Q: The target is a BFN domain-containing protein from Bacteroidales.

Target sequence: MENRIKLKVLGITYSQIQNGAYALVLAEEEGPHRIPIIIGTAEAQAIAIRLEHLVPPRPMTHDLFVSFAHAFGIRLVEVFIYKFEDGVFSSELLFDDGERQIRVDSRTSDAIAIALRSQAPVYTTPEIVEEAGIIFDETPEEANNDDTEREDTPKKRTLKDFTIQELQEQLEKAIDDEAYEIAAQIQQEINRRNENPGRC

Starting minibinder: QSAAILRHNVRQLQRLLRYVQRLAEAVGPGAGRARRNIRELRRRLRRARNSRQILSIYFDIRVVIISLVDQLRQ

Folding the sequences together gives this model.
């Protein structure tokens, strides 16, 4: 049997060179490596909501998936990241319905979003850790404890913290990314400011 | 942050950036954005002082690789 490495989700950061590209950062539970996984805006939102223990106003697709599985007595046993090729990860979900176990292929971002909602463990192989990871000399807990003063994990900004120009740029990006729910929220804030000139 | 770990990571990312440069050359004139990003990533790497900065640079190198591989397949 191959040795398996348990991972934990540390958080999400963003690309400094490509708008709409986020890094999902995984870490060895017992070891120094961290693995960044490229994800999109919708997946980043789904994962961040669960990492921050927020409740969205409407259930997201990953919430619906988990509710559906639960309604039929289906449990997620684990996520396994089994391949890394040309910058792309391949993952599978192991489900158990009480009679059989089934493996289902999935994008790694979706698998993680589901695992966070199901509290299922995430595994990979030593080969993938070596190939895709970098050695990190701080523990995940130490890095988080120092984040209140660093820009690489800033406090979450709300829409009212941005200037009108920043909001207009974010609106164009959200429309270009087909993130229309986010675009509507940004447009609402722009409209609110235009109705009340003198507020930032 | 250990100076030895930082030096190791810098060397690994320098090797990776040389690979990325070769990908950009294979794409040819259409890789102008990637070439600008490679120059910026080299600059960020020269100034990197901790593993957090290294991780951010590594992630952005991966973003460039995926973009260039996609162009080569098209």
């Amino acid at each position: 049997m191959e040795n398996r490495i348990k991972l934990k989700v540390l958080g999400i950061t963003y690309s400094q060179i490509q708008n709409g590209a986020y890094a999902l950062v995984l870490a060895e539970e017992e070891g120094p490596h961290r693995i960044p996984i490229i994800i999109g805006t919708a997946e980043a939102q789904a994962i961040a909501i669960r990492l921050e223990h927020l409740v969205p106003p409407r259930p997201m697709t990953h919430d619906l998936f988990v509710s559906f599985a639960h309604a039929f007595g289906i449990r997620l046993v684990e996520v396994f990241i089994y391949k890394f090729e040309d910058g792309v990860f391949s993952s599978e979900l192991l489900f158990d319905d009480g009679e059989r176990q089934i493996r289902v292929d999935s994008r790694t971002s979706d698998a993680i979003a589901i695992a966070l909602r199901s509290q299922a463990p995430v595994y990979t192989t030593p080969e993938i850790v070596e190939e895709a990871g970098i050695i990190f000399d701080e523990t995940p807990e130490e890095a988080n404890n120092d984040d209140t003063e660093r820009e690489d994990t800033p406090k979450k900004r709300t829409l009212k913290d941005f200037t009108i120009q920043e909001l207009q740029e974010q609106l164009e990006k959200a429309i270009d990314d087909e993130a229309y729910e986010i675009a509507a929220q940004i447009q609402q804030e722009i409209n609110r400011r235009n109705e009340n000139p003198g507020r930032c | 942050q250990s100076a030895a770990i930082l030096r190791h990571n810098v060397r690994q990312l320098q090797r990776l950036l040389r690979y990325v440069q070769r990908l950009a050359e294979a794409v040819g004139p259409g890789a102008g954005r990637a070439r600008r990003n490679i120059r910026e990533l080299r600059r960020r790497l020269r100034r990197a002082r901790n593993s957090r900065q290294i991780l951010s640079i590594y992630f952005d190198i991966r973003v460039v690789i995926i973009s260039l591989v996609d162009q080569l397949r098209q």

All structures and effects on binding here are computed predictions, untested by experiment.

The first step changes the binder by I5M+Y58H, in helices 1 and 3. What happens?

A: This variant is expected to be a much weaker binder, so the starting design remains the current lead. Binder I5 originally rests against target I135 and D137, while Y58 lies against target P36, A132 and I134 and hydrogen-bonds to the A132 backbone. The variant cannot be placed reliably on the target. The smaller histidine may fail to span that site, but either change could be responsible.

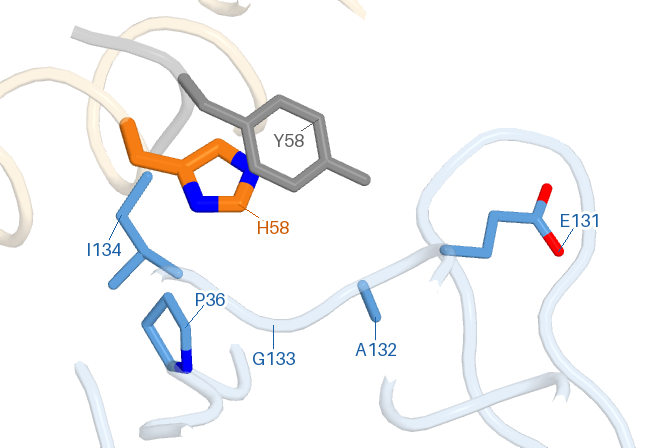
Y58H near target P36, A132 and I134, with the old side chain gray, the new one orange and target residues blue. These views use one predicted model apiece and draw its polar contacts as dashes; the description keeps to bonds found in a majority of the models.

Q: What about F59L+D60T, both in helix 3?

A: A much weaker binder is expected, and neither change is kept. Binder F59 contacts target S15, Y22, A23, P36 and I38, and D60 hydrogen-bonds to target S15 and the Q16 backbone. The pair alters greasy and polar contacts at once, and no dependable bound arrangement emerges to show which matters.

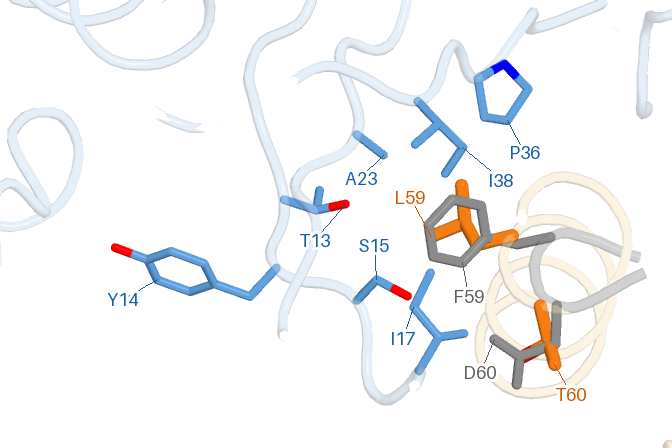
F59L+D60T with target S15, I17, A23, P36 and I38.

Q: And D60I alone?

A: It too is expected to be a far weaker binder and is dropped. Its placement is uncertain, but an isoleucine side chain cannot accept aspartate's hydrogen bonds, which suggests that the target loop at S15 and Q16 needs a polar partner.

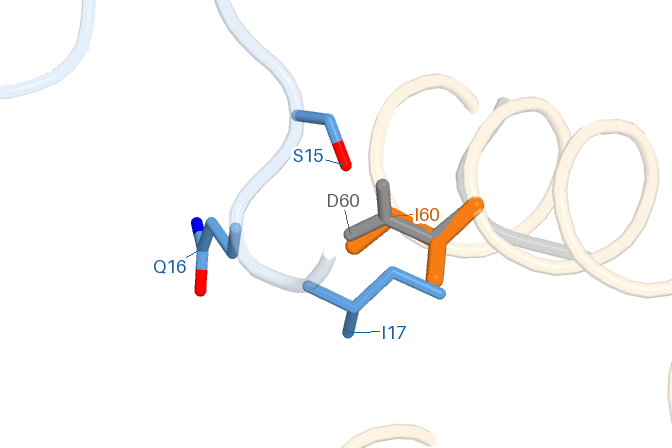
D60I laid onto the earlier design's pose, beside target S15, Q16 and I17.

Q: How does N37Y+Y58W fare?

A: The expectation is again a much weaker binder, leaving the current lead in place. Binder N37, in helix 2, originally touches target I17. Both replacements add bulk, and tryptophan lacks the hydroxyl that Y58 offers to target A132. Crowding or a lost bond is plausible, though there is no trustworthy complex to confirm either.

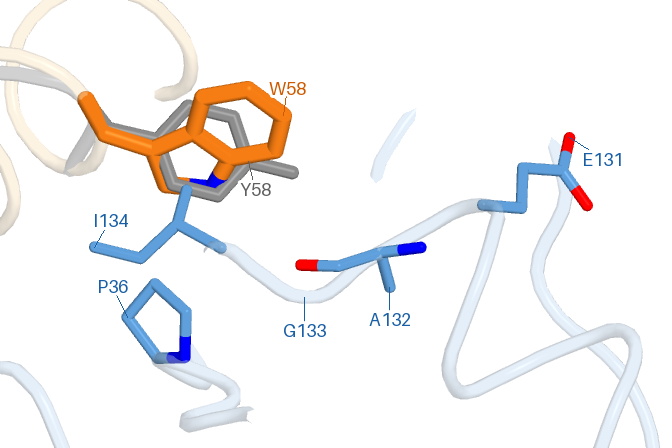
Y58W overlaid on the earlier design's pose, near target P36, A132 and I134.

Q: What does R52E+V64L do in helix 3?

A: Predicted binding stays about the same, so the pair is set aside. The old residues only graze target F136 and I17. Binder E52 now lies against target F136 and T153, and L64 against I17, but binder S51 trades its hydrogen bond to target D137 for simple contact. These differences may cancel.

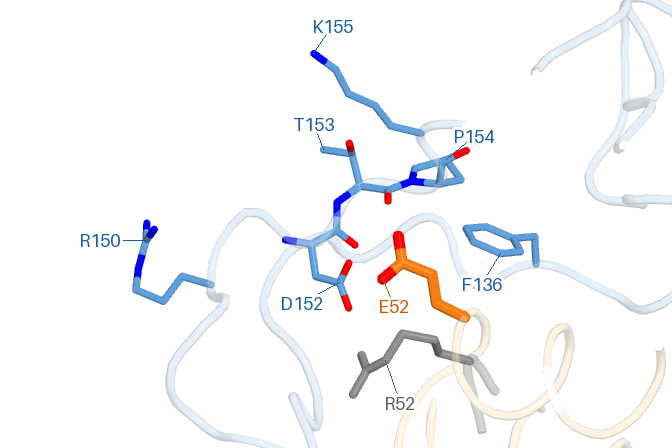
R52E with target F136, T153 and neighboring residues.

Q: What about Q12K, in helix 1?

A: This is expected to be a much stronger binder, and it becomes the current lead. Glutamine has no consistent partner, whereas lysine hydrogen-bonds to the backbone of target E130, E131 and G133. These lie where a target helix ends, and the exposed carbonyl oxygens there probably suit a long, positively charged side chain. Binder H8 also gains contact with target I135, and binder R44 a hydrogen bond to target Q16.

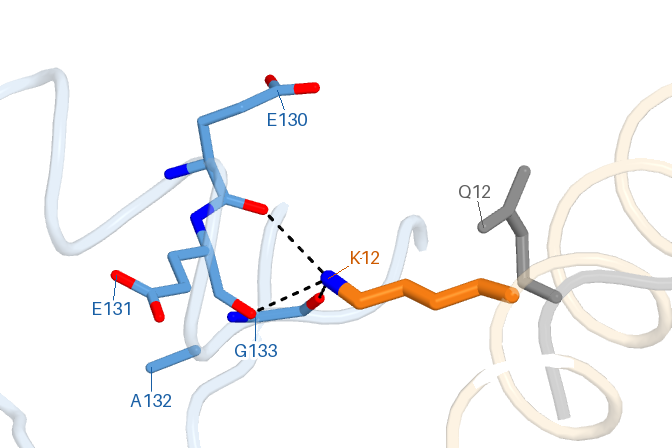
Q12K beside target E130, E131, A132 and G133.

Q: How does S2R+R62L, in helices 1 and 3, compare?

A: A stronger binder is expected, and both changes carry forward. Binder R62 hydrogen-bonds to the target P36 backbone and touches F84 and F89; leucine instead meets target I38, a hydrophobic match. R2 only brushes target D137, where S2 has a backbone hydrogen bond. Binder Y19 and I65 gain contact with target D86, while binder R73 loses its salt bridge there. Neither change can be credited alone.

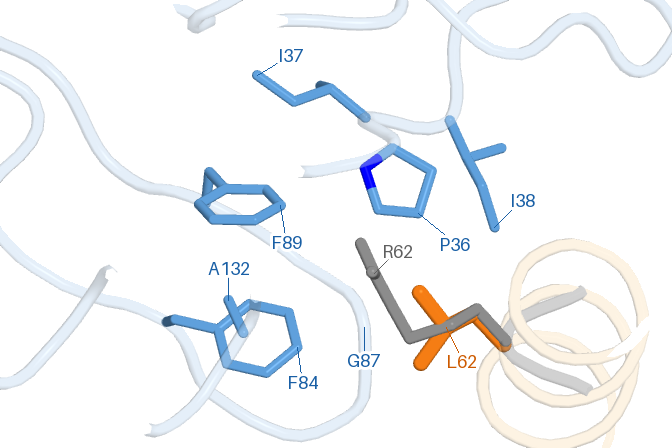
R62L among target P36, I38, F84 and F89.

Q: And I65M, further along helix 3?

A: It is expected to bind about equally well, so the current lead stands. Methionine leans on target D86 just as isoleucine does, apparently doing the same job.

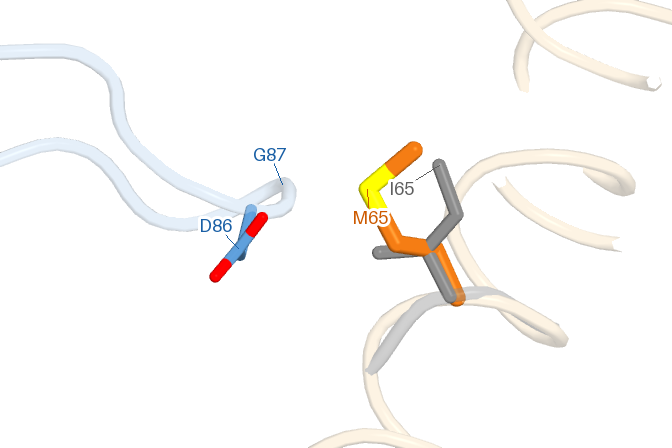
I65M next to target D86 and G87.

Q: What about F59I+I65M?

A: The pair is expected to make a stronger binder and becomes the current lead. Since I65M alone makes little difference and M65 still touches target D86, F59I is the likely cause. Phenylalanine spreads over target Y14, S15, Y22, A23 and I38, while isoleucine settles on A23 and P36. Binder D60 also gains packing against target Q16. A compact side chain may let the helix sit better, even though it touches less.

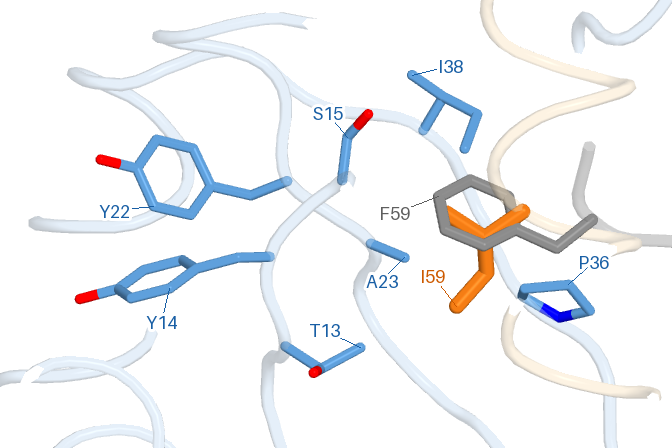
F59I with target Y14, S15, Y22, A23, P36 and I38.

Q: What comes of R52K+M65H?

A: Expected binding is essentially unchanged, and neither is adopted. Binder position 52 swaps contact with target E138 for a salt bridge to D146. H65 still touches target D86, but binder Y19 loses its hold on that residue, possibly offsetting the new bridge.

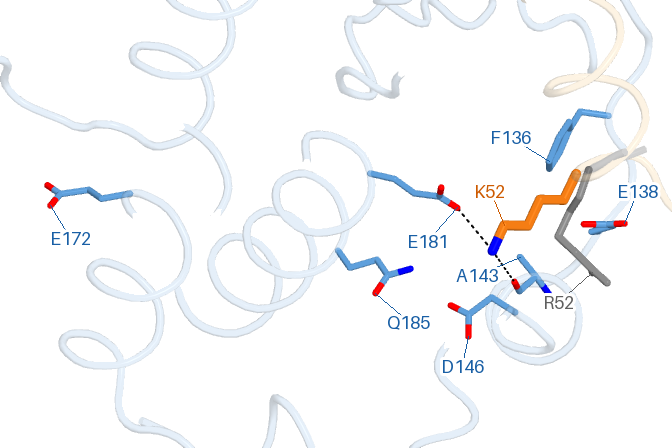
R52K near target F136, E138 and D146.

Q: What about R2S+N9E, in helix 1?

A: A comparable binder is expected, so the current lead keeps R2 and N9. In that design R2 forms salt bridges with target D137 and E142, which serine gives up. E9 preserves asparagine's hydrogen bond to the target I135 backbone and adds contact with I134. Either the bridges contribute little or E9 compensates.

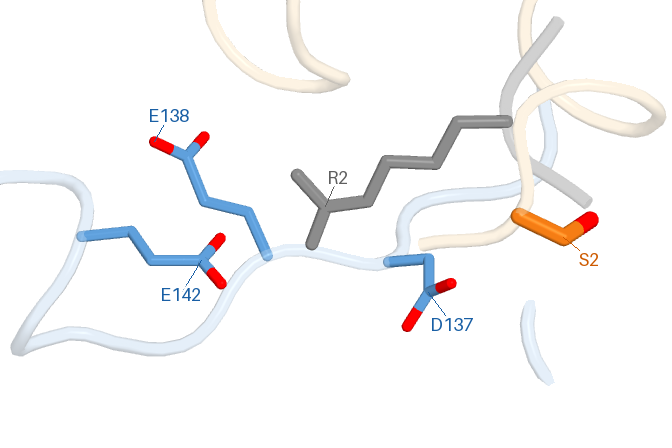
R2S beside target D137, E138 and E142.

Q: How does I66V, in helix 3, do?

A: Predicted binding holds level, and I66 stays. Isoleucine reaches target I38, G87 and V88, and the shorter valine only G87, so the extra reach seems dispensable.

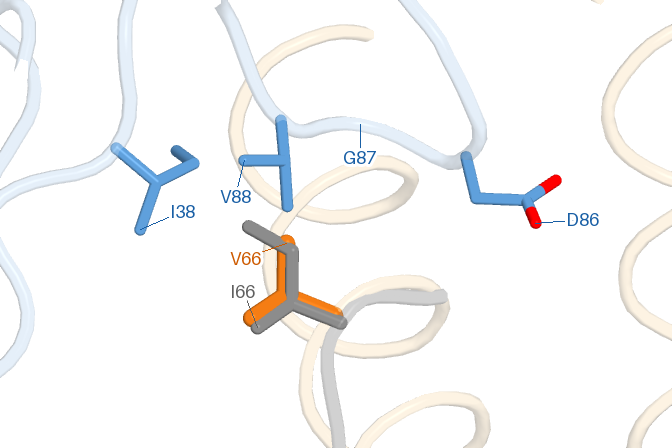
I66V with target I38, D86, G87 and V88.

Q: And R33L, in helix 2?

A: It is expected to be a similar binder and is not kept. Arginine's hydrogen bond to the target I17 backbone disappears, and leucine finds no lasting partner, suggesting that this bond adds little.

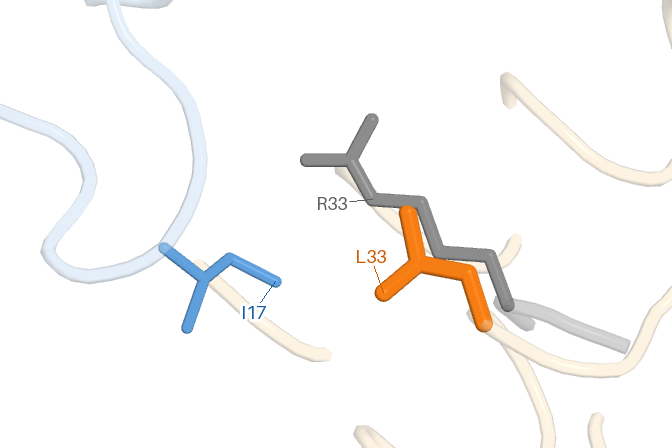
R33L near target I17.

Q: What does R52D do?

A: No real shift in binding is expected, and R52 remains. Aspartate contacts target F136 in place of E138. With positive and negative side chains faring alike across these steps, charge at binder position 52 appears unimportant.

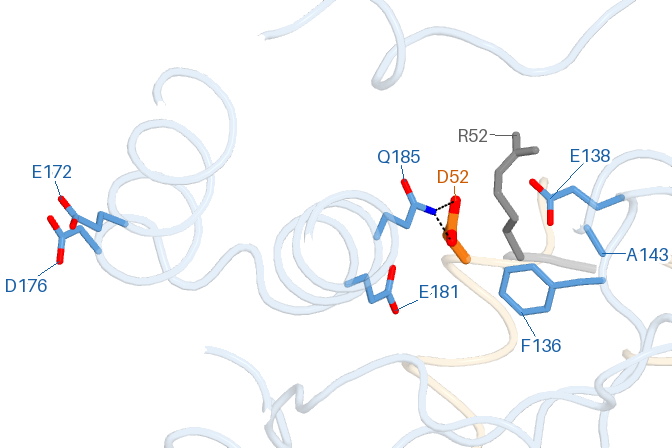
R52D with target F136, E138 and A143.

Q: What about I5H?

A: This should be about as good a binder as the current lead, which is retained. Histidine keeps the contact with target I135 and hydrogen-bonds to D137, while binder S51 loses its bond to the target I135 backbone. This predicted tolerance hints that Y58H is the trouble in the first step, though I5M is never seen alone.

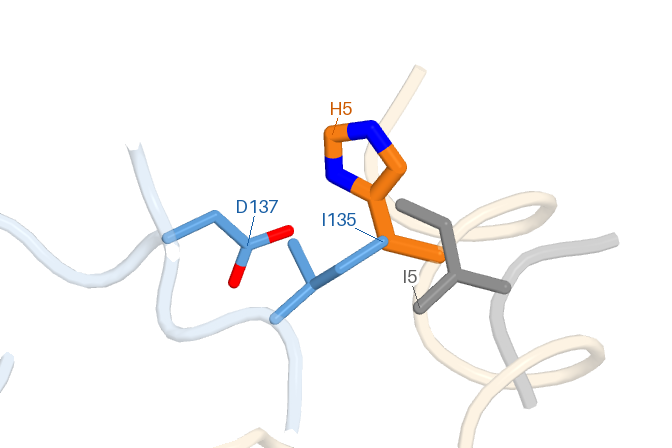
I5H beside target I135 and D137.

Q: How does R33L+L55F fare?

A: An equivalent binder is expected, so neither change carries forward. L33 again lacks a steady partner. In helix 3, L55 sits on target V25, P36, I134 and F136, and phenylalanine extends that to R34 and I35. Leucine may already cover the useful part of this hydrophobic patch.

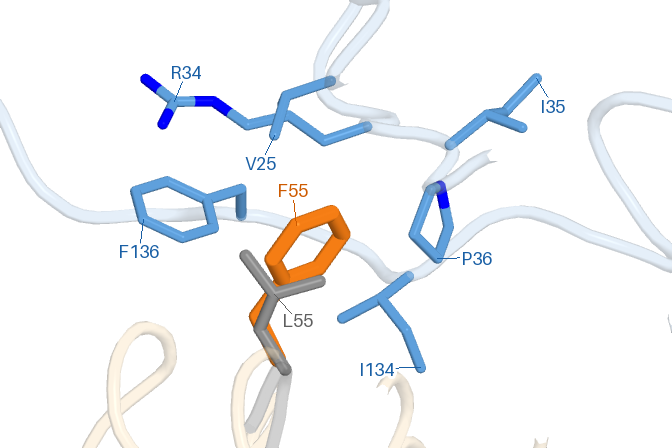
L55F among target V25, R34, I35, P36, I134 and F136.

Q: And D60T+L62Y?

A: This is expected to be a weaker binder, and the current lead stays. T60 keeps the hydrogen bond to target S15 but loses the one to the Q16 backbone, and binder S56 also loses its bond to Q16. Y62 extends beyond target I38 to P36, F84 and G87. A looser grip on the Q16 loop would fit the other variants that replace D60, although tyrosine's bulk could contribute.

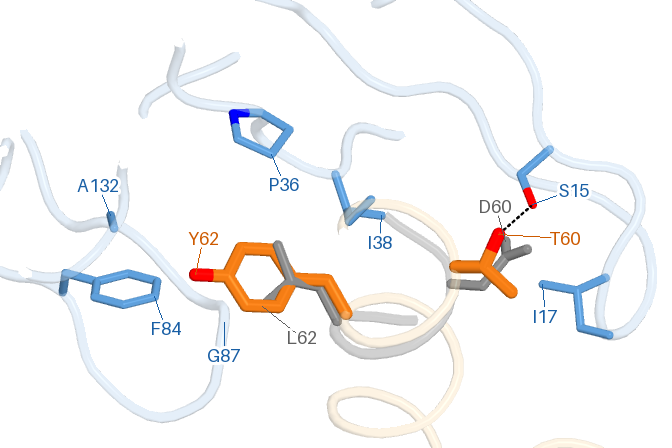
D60T+L62Y with target S15, I17, P36, I38, F84 and G87.

Q: Which design is best overall?

A: The one carrying S2R+Q12K+F59I+R62L+I65M, which is expected to be a much stronger binder than the start.

Its sequence: QRAAILRHNVRKLQRLLRYVQRLAEAVGPGAGRARRNIRELRRRLRRARNSRQILSIYIDILVVMISLVDQLRQ

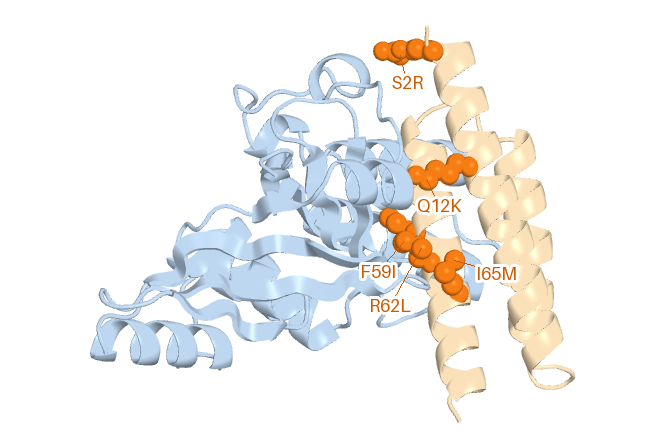
The whole final complex, with the target pale blue, the binder pale orange and side chains that differ from the start as orange spheres.

Q: What does this target want from a binder?

A: The predictions favor a hydrophobic helix 3 face flanked by polar anchors. The clearest anchors are lysine at binder position 12, reaching the target backbone at E130, E131 and G133, and aspartate at 60, holding target S15 and Q16. Between them, the models favor leucine or phenylalanine at 55, tyrosine at 58 and compact isoleucine at 59, all around target P36. Leucine at 62 seems to suit target I38, though its support, like that for Y58, comes only from paired changes.

Binder positions 5, 33, 52, 65 and 66 each tolerate a substitution, and extra contacts alone do not reliably improve predicted binding. The predictions argue against replacing D60 and, less certainly, against histidine or tryptophan at 58 and tyrosine at 62.